# Side-chain replacements in a minibinder against a Eubacteriales glyoxalase

The target was a glyoxalase from Eubacteriales, and the sequence used may represent one domain of the protein. The site was a largely acidic surface formed mostly by helices and loops, and the binder was a 90-residue minibinder that met it with two helices.

Target sequence: MIMRYHHTELNAKDWKKLRDFYCDVFEGHVVPPERDLGGAWFEKASGMKGAHVVGCHVAFPGYEEGGPVLEIFQQETTVGEAGIFNYAGFGHLGILVDDVQATYDNLLAHGGSSDGQIVSHYYENKGQTLTLIYAKDPEGNIIEIMRWDDGRLPNAE

Starting binder sequence: QLSASLRRYRRRLQRIILRYIAALRKKLGSGGSDKAAKALYEALVKLVQALYRRYRRYRDRYYERRYRRYGRRRRRRRRRRRRRRRDRRR

The two are predicted to dock like this:
């Protein structure tokens, strides 16, 4: 294996709260060990004096052991605001689900939010309808909750 | 250890509770100041969070055991590869 996608990292203000959110809303589970990284080697690797992270890895359904994970890290110096749709960066996570409305309701019940609403859009070149919403975790990080269906759904825009 | 039927039943129950929560959220968002509806909304949110947390703890124990078994298999494969390399050198 020459290369494969391993993880995306998420900068948290409260990593335990986000861990619990992703596990509860998206059926994630923690992949041991927890991380507590710092010191000279980590400062060299990151290029940041005083760099120190704590956190965990969360795996989602649909992959075997050693599959990709979400890395949820927290630093004392975590700064900035998430949740601005057109700002530069990695943007959002995309998660395929079996029921967009049910997952969104669960997200809201666990402290998530959204500035948008659930829509369906028909892609003629694919012959499929995408149902989606751009939602936010409790710290404002954007999550696309999505499902593909064959054909045009009645409510497709 | 839950069967596929029990897992589907659990998901269905959780989704029913979430639909009631969504309906209450909509009612409260339309400008109503219904104290009983607000109290029920808050209670159902706490209930659903507790149900998901209990299921998460069950899932964590399942994956903890699974990662233990995975680590043992990797160590056994490494030991077999060491034995095969040692046996070739003899």
């Amino acid at each position: 294996m020459i290369m494969r996608y391993h993880h995306t990292e998420l900068n948290a203000k409260d990593w335990k709260k986000l861990r619990d959110f992703y596990c509860d809303v998206f059926e994630g589970h923690v992949v041991p060990p927890e991380r507590d990284l710092g010191g000279a080697w980590f400062e060299k690797a990151s290029g940041m004096k005083g760099a120190h992270v704590v956190g965990c890895h969360v795996a989602f359904p649909g992959y075997e052991e050693g599959g990709p994970v979400l890395e949820i890290f927290q630093q004392e110096t975590t700064v900035g605001e998430a949740g601005i749709f057109n700002y530069a960066g990695f943007g959002h996570l995309g998660i395929l689900v079996d029921d967009v409305q049910a997952t969104y309701d669960n997200l809201l019940a666990h402290g998530g939010s959204s500035d948008g609403q659930i829509v369906s859009h028909y892609y003629e070149n694919k012959g499929q309808t995408l149902t989606l919403i751009y939602a936010k975790d409790p710290e404002g990080n954007i999550i696309e909750i999505m499902r593909w269906d064959d054909g045009r759904l009645p409510n497709a825009e | 250890q839950l069967s596929a039927s029990l897992r589907r039943y659990r998901r269905r129950l959780q989704r029913i509770i979430l639909r009631y929560i969504a309906a209450l959220r909509k009612k409260l968002g339309s400008g109503g100041s219904d104290k009983a509806a607000k109290a029920l909304y808050e209670a159902l949110v706490k209930l659903v969070q507790a149900l998901y947390r209990r299921y998460r703890r069950y899932r964590d124990r399942y994956y903890e055991r699974r990662y233990r078994r995975y680590g043992r298999r990797r160590r056994r494969r490494r030991r077999r590869r060491r034995r095969r390399r040692r046996d070739r050198r003899r």

In the starting design, binder helix 1 lay against target E27, D98 and the helical stretch from A102 to L108. Helix 2 ran from target A109 and H110, past D20, C23 and D24, to the loops carrying E27 to P32 and E65.

All structures and binding outcomes described here were computed, and none was measured. Each mutant was made from the best design so far and compared with it, and every replacement was in the binder.

## 1. V48D/R59Y

Both replacements were in helix 2. Binder V48 only grazed target A109, whereas R59 hydrogen-bonded to the backbone of target C23 and G28 and rested against E27.

The predicted effect was strongly negative. The mutant could not be placed reliably on the target, so its contacts were unknown. Tyrosine may have been unable to reproduce the backbone hydrogen bonds, and aspartate added negative charge near an acidic surface, but the two effects could not be separated.

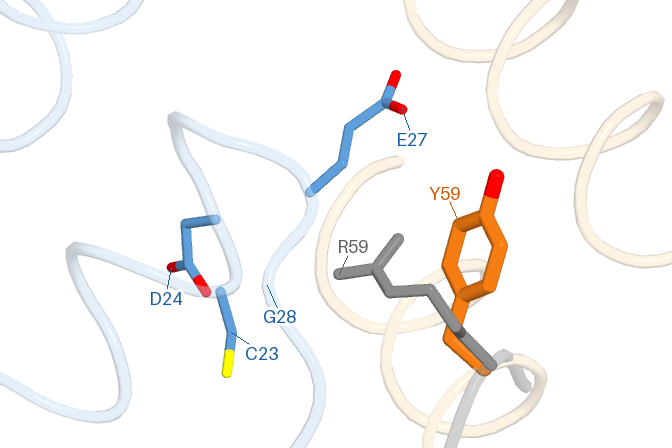
Close-up of R59Y with target C23, D24, E27 and G28, showing the old side chain in gray, the new one in orange and the target residues in blue. Throughout, dashed lines are the polar contacts of just the one model drawn; the description keeps to bonds found in a majority of the models.

## 2. R15K/Y52L

On helix 1, R15 formed a salt bridge with target D98 and lay against A102. On helix 2, Y52 sat among target D24, N106 and H110 and hydrogen-bonded to N106.

This pair had a large negative predicted effect, and no dependable bound arrangement emerged. Leucine offers no side-chain hydrogen bond to these polar neighbours, and lysine keeps the charge of arginine with less reach. Either change could have been responsible.

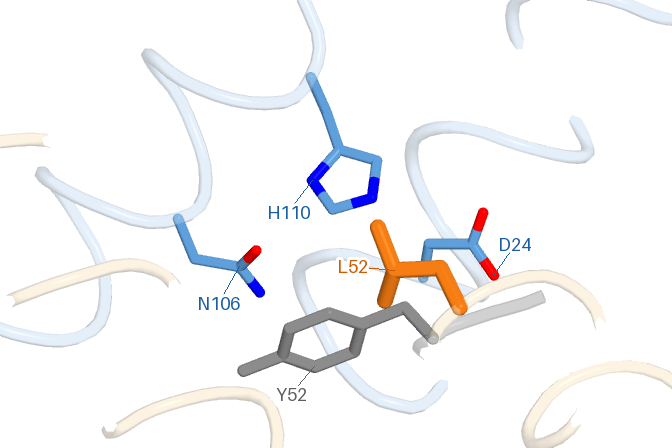
Close-up of Y52L, laid onto the earlier design's pose, with target D24, N106 and H110.

## 3. A22T

The small side chain of A22, on helix 1, made only marginal contact with target D105.

The predicted effect of threonine was negative. T22 gained a hydrogen bond to target D105, and binder R10 picked up target E27 and D98. However, binder R11 lost its salt bridge to target E27, binder R15 left target D98 and A102, and binder R56 came close to the like-charged target R19. The branched side chain may have disturbed the seating of helix 1 at a cost greater than the new bond repaid.

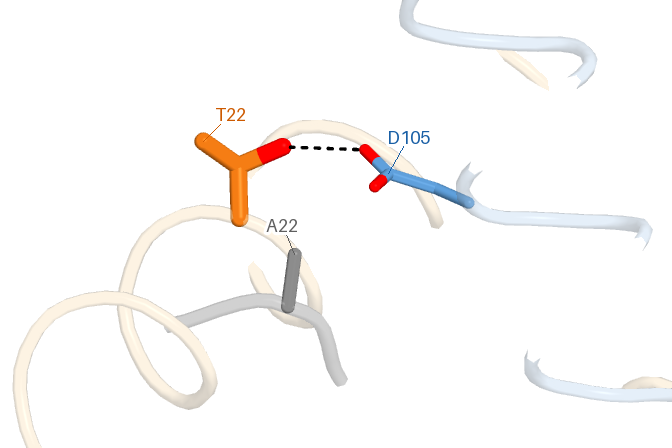
Close-up of A22T with target D105.

## 4. R66L

Binder R66, toward the far end of helix 2, lay against target E65 and formed a salt bridge with it.

The replacement had a negative predicted effect. L66 kept no stable contact with the target, probably because a shorter, uncharged side chain has little to offer a glutamate. Farther away, the salt bridge from binder R11 to target E27 and the hydrogen bond from binder Y52 to target N106 disappeared, and binder R56 again approached target R19.

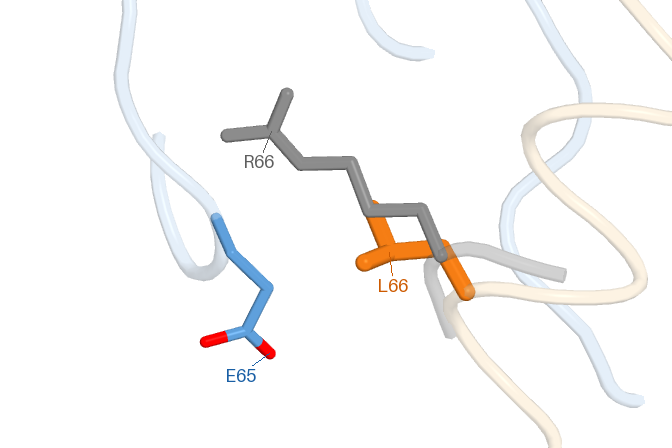
Close-up of R66L with target E65.

## 5. R10M/Y52R

R10, on helix 1, only brushed target E27. Y52 occupied the polar patch formed by target D24, N106 and H110.

For this mutant the predicted effect was strongly negative, and its position on the target was uncertain. Although arginine might seem a natural partner for target D24, its length and charge may have fitted poorly beside N106 and H110. A cost from removing the charge at binder position 10 could not be excluded.

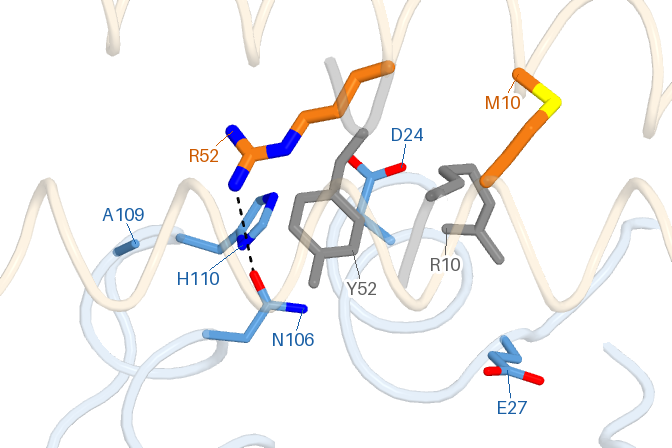
Close-up of Y52R and R10M with target D24, E27, N106, A109 and H110.

## 6. R56V/Y67F

Binder R56 lay across target D20, C23 and D24 and formed salt bridges with the aspartates. Farther along helix 2, Y67 hydrogen-bonded to target H29 and packed against H29, V31, P32 and E65.

The outcome was a large negative predicted effect, with no trustworthy model of the complex. Valine could not pair with the aspartates, and phenylalanine kept an aromatic ring but lacked a hydrogen-bonding group. Both losses were plausible causes, and neither was tested alone.

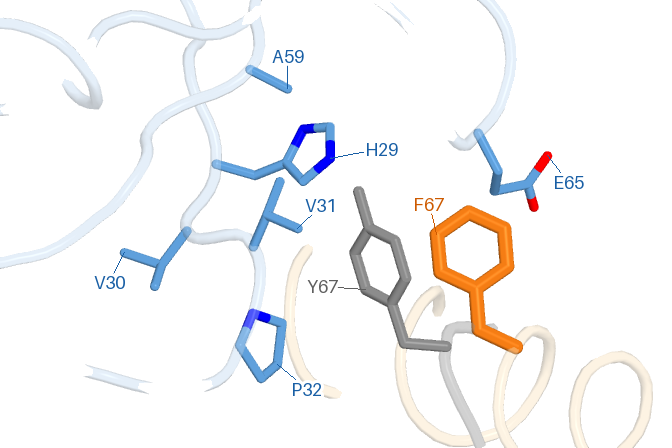
Close-up of Y67F, laid onto the earlier design's pose, with target H29, V30, V31, P32, A59 and E65.

## 7. L18F

L18, on helix 1, rested against D105 and N106 in a target helix.

This single replacement was strongly negative in its predicted effect and left the binder without a well-defined placement. Since both side chains are hydrophobic, shape was the likely problem: the larger, rigid ring may not have fitted where the binder and target helices met.

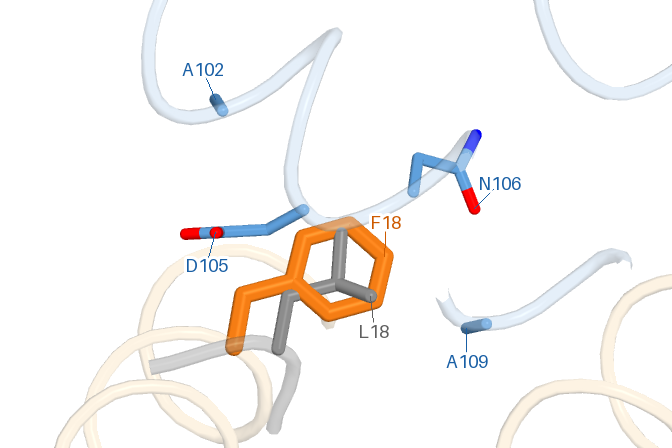
Close-up of L18F with target A102, D105, N106 and A109.

## 8. Y70V

Binder Y70, at the end of the contact surface of helix 2, leaned on target E65.

The predicted effect was negative and large, so the starting design remained the best design so far. V70 still touched target E65, but the binder shifted. Its R11 lost the salt bridge to target E27, and its R15 lost target D98 and A102, while binder R10, R25 and R59 made new contacts with target E27, D105 and C23, respectively. The tyrosine may have braced the whole binder in a way that the shorter valine could not.

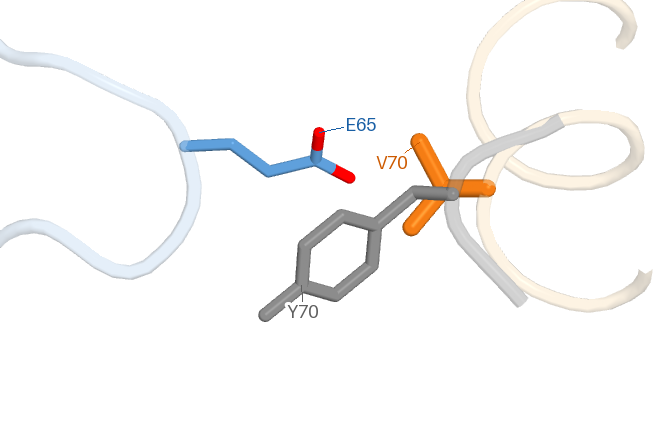
Close-up of Y70V with target E65.

## 9. Y52N

This mutant changed only Y52, which packed against target D24, N106 and H110 and hydrogen-bonded to N106.

The predicted effect was positive, and Y52N was carried forward. N52 stayed against target D24 and H110, kept a hydrogen bond to N106 and added one to H110. Binder V45 also came to rest on target A109. A compact amide apparently suited this polar patch and may have let helix 2 settle closer. That reading agreed with the leucine and arginine mutants, although each of those carried a second replacement.

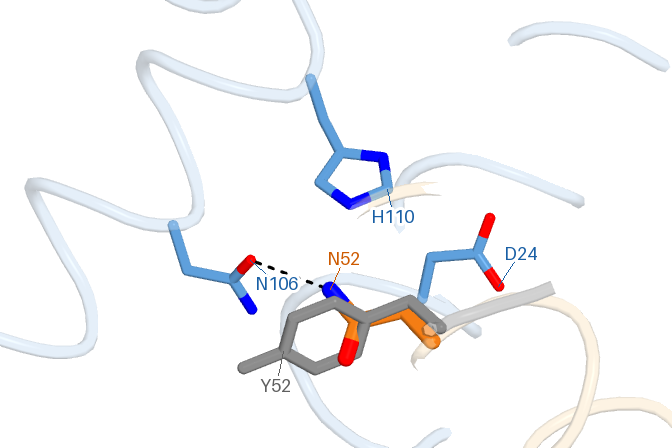
Close-up of Y52N with target D24, N106 and H110.

## 10. R7T/R25L

In the best design so far, now carrying N52, these arginines held opposite ends of helix 1. R7 formed a salt bridge with target E27, and R25 formed one with target D105 while lying against L108.

Replacing them had a strongly negative predicted effect. Neither T7 nor L25 held a lasting contact with the target. Binder R11 also lost its salt bridge to target D98, and binder R56 lost its packing against target D24 and neared target R19. Weaker charge pairing along helix 1 was the likely cause, though the share of each replacement was unknown.

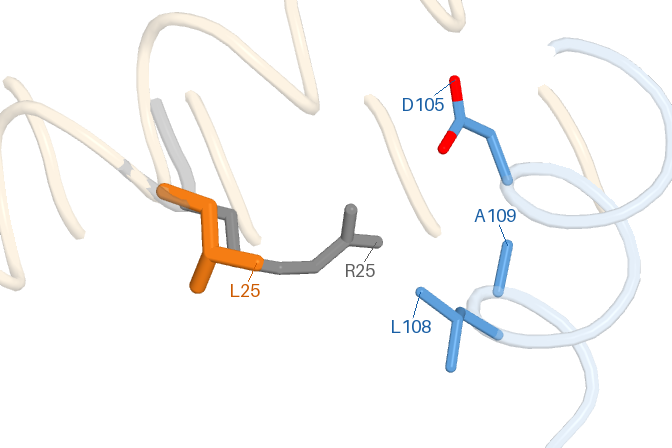
Close-up of R25L with target D105, L108 and A109.

## 11. Q49R/R56P

On helix 2, Q49 hydrogen-bonded to the backbone of target A109 and touched H110. Binder R56 paired with target D20 and D24 and lay against C23.

A large negative effect was predicted, and the mutant had no reliable docking position. Proline removed the charged side chain and probably distorted the helix, since it lacks the backbone NH used in helical hydrogen bonds. The effect of arginine at position 49 could not be judged separately.

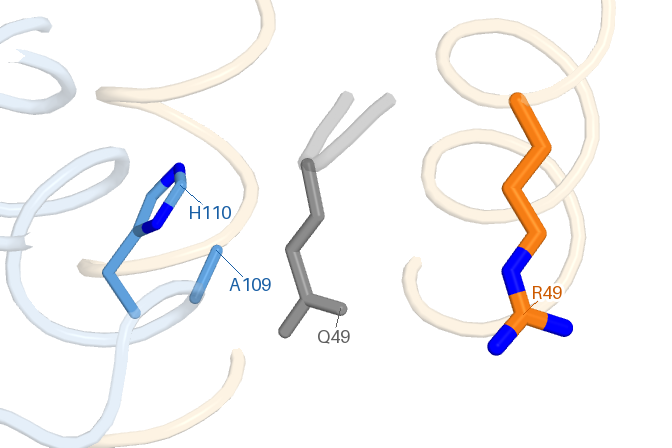
Close-up of Q49R, laid onto the earlier design's pose, with target A109 and H110.

## 12. D60N/Y67W

Binder D60, on helix 2, made only glancing contact with target H29 and V30. Binder Y67 hydrogen-bonded to target H29 and lay against H29, V31, P32 and E65.

Together the replacements had a positive predicted effect, and both joined Y52N in the best design so far. N60 packed against target V30 and hydrogen-bonded to its backbone. W67 kept a hydrogen bond to target H29 and packed against V31, E65 and G66, and binder Y70 also reached target G66.

Asparagine removes a negative charge and can donate a hydrogen bond, while tryptophan, unlike phenylalanine, combines an aromatic surface with a donor. Either or both may have produced the gain.

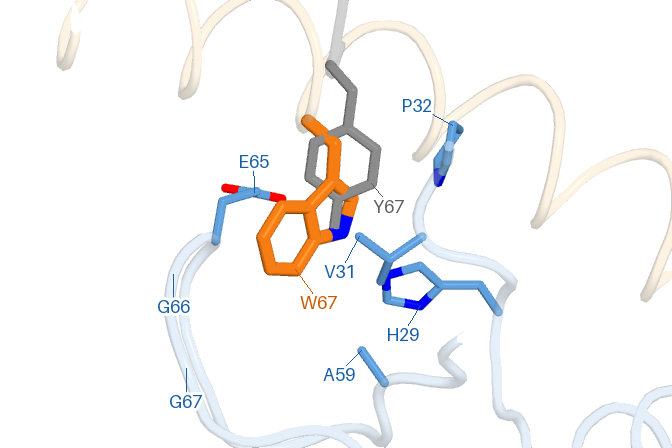
Close-up of Y67W with target H29, V31, P32, A59, E65, G66 and G67.

## 13. L18R/R56Q

L18 on helix 1 sat against target D105 and N106, and R56 on helix 2 spanned target D20, C23 and D24.

The predicted effect proved strongly negative, and the complex could not be modelled with confidence. Glutamine is polar but cannot form salt bridges, and arginine may have been too large for position 18, as suspected for phenylalanine. The result matched those of the other R56 mutants, but none isolated that position.

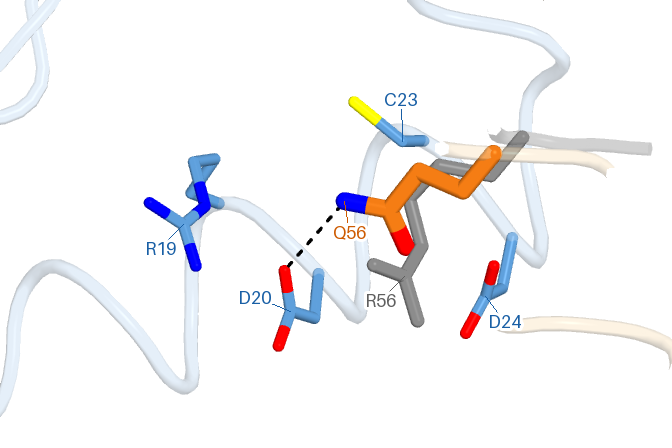
Close-up of R56Q with target R19, D20, C23 and D24.

## 14. A22S

Binder A22, still only just in contact with target D105, was replaced by serine.

The predicted effect was essentially neutral, and alanine was retained. S22 lightly brushed target Q101 and D105, and binder R15 lost a salt bridge to target D99. The position seemed to accept a small, unbranched side chain more readily than threonine, although the two were tried in different backgrounds.

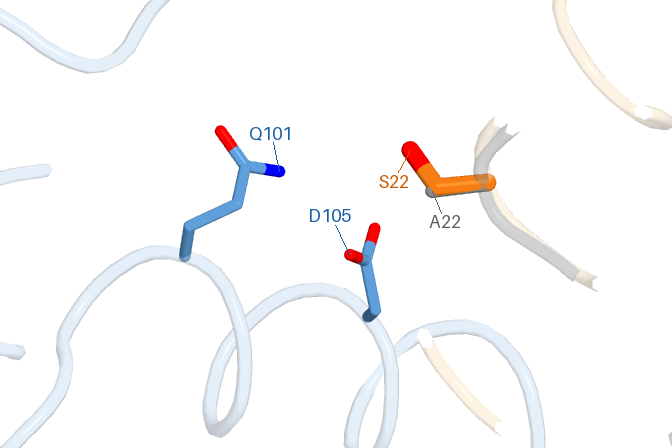
Close-up of A22S with target Q101 and D105.

## 15. R59K

In the best design so far, R59 hydrogen-bonded to the backbone of target C23, E27 and G28 and lay against E27.

Lysine made no appreciable difference to predicted binding and was not carried forward. K59 kept the backbone bonds to target C23 and G28, exchanged the one to E27 for a salt bridge, and touched H29. Binder W67 gained contact with target P32, while binder R7 lost its salt bridge to target E27. Another long, positively charged donor could apparently do much the same job as arginine.

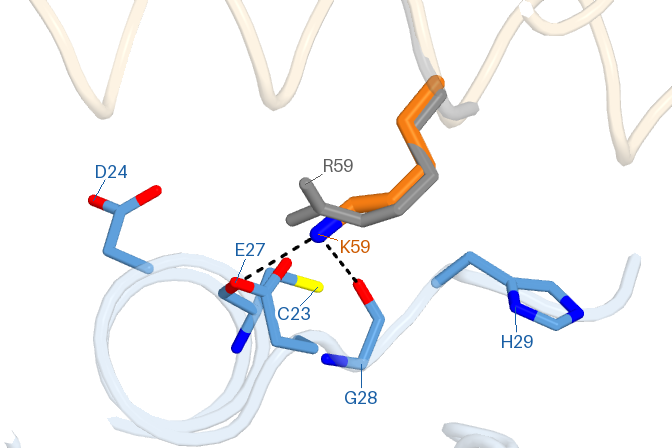
Close-up of R59K with target C23, D24, E27, G28 and H29.

## The final design

The best design overall was Y52N/D60N/Y67W. Relative to the start, the combined predicted effect was strongly positive, and the interface was modelled with confidence.

Final binder sequence: QLSASLRRYRRRLQRIILRYIAALRKKLGSGGSDKAAKALYEALVKLVQALNRRYRRYRNRYYERRWRRYGRRRRRRRRRRRRRRRDRRR

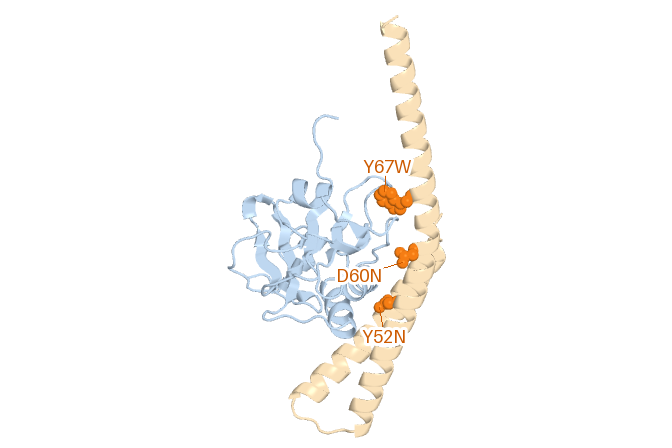
The whole final complex, with the target in pale blue, the binder in pale orange and the side chains changed by Y52N/D60N/Y67W as orange spheres.

## What the predictions favored

The predictions favored long, positively charged side chains facing the target's acidic residues. In the final design, binder R7, R10, R11 and R15 engaged the patch of target E27, D98 and D99. Binder R56 paired with target D20 and D24, and binder R66 with target E65. Position 59 accepted arginine or lysine as a donor to the target backbone around C23 and G28.

Along helix 2, neutral amides suited the polar contacts: Q49 at the backbone of target A109, N52 at target N106 and H110, and N60 at the backbone of target V30. The evidence was clearest for N52, which was tested alone. Large aromatic residues suited the target loops, with W67 hydrogen-bonding to target H29 and Y70 resting on target E65 and G66, although the gain with W67 could not be separated from that with N60. On helix 1, leucine was favored at position 18 and alanine or serine at position 22.

Single replacements argued against a bulky ring at binder position 18, threonine at 22, an uncharged leucine at 66 and a short valine at 70. Paired replacements argued, less directly, against removing the charge at 56 or at 7 and 25, placing leucine or arginine at 52, combining aspartate at 48 with tyrosine at 59, and putting proline into helix 2.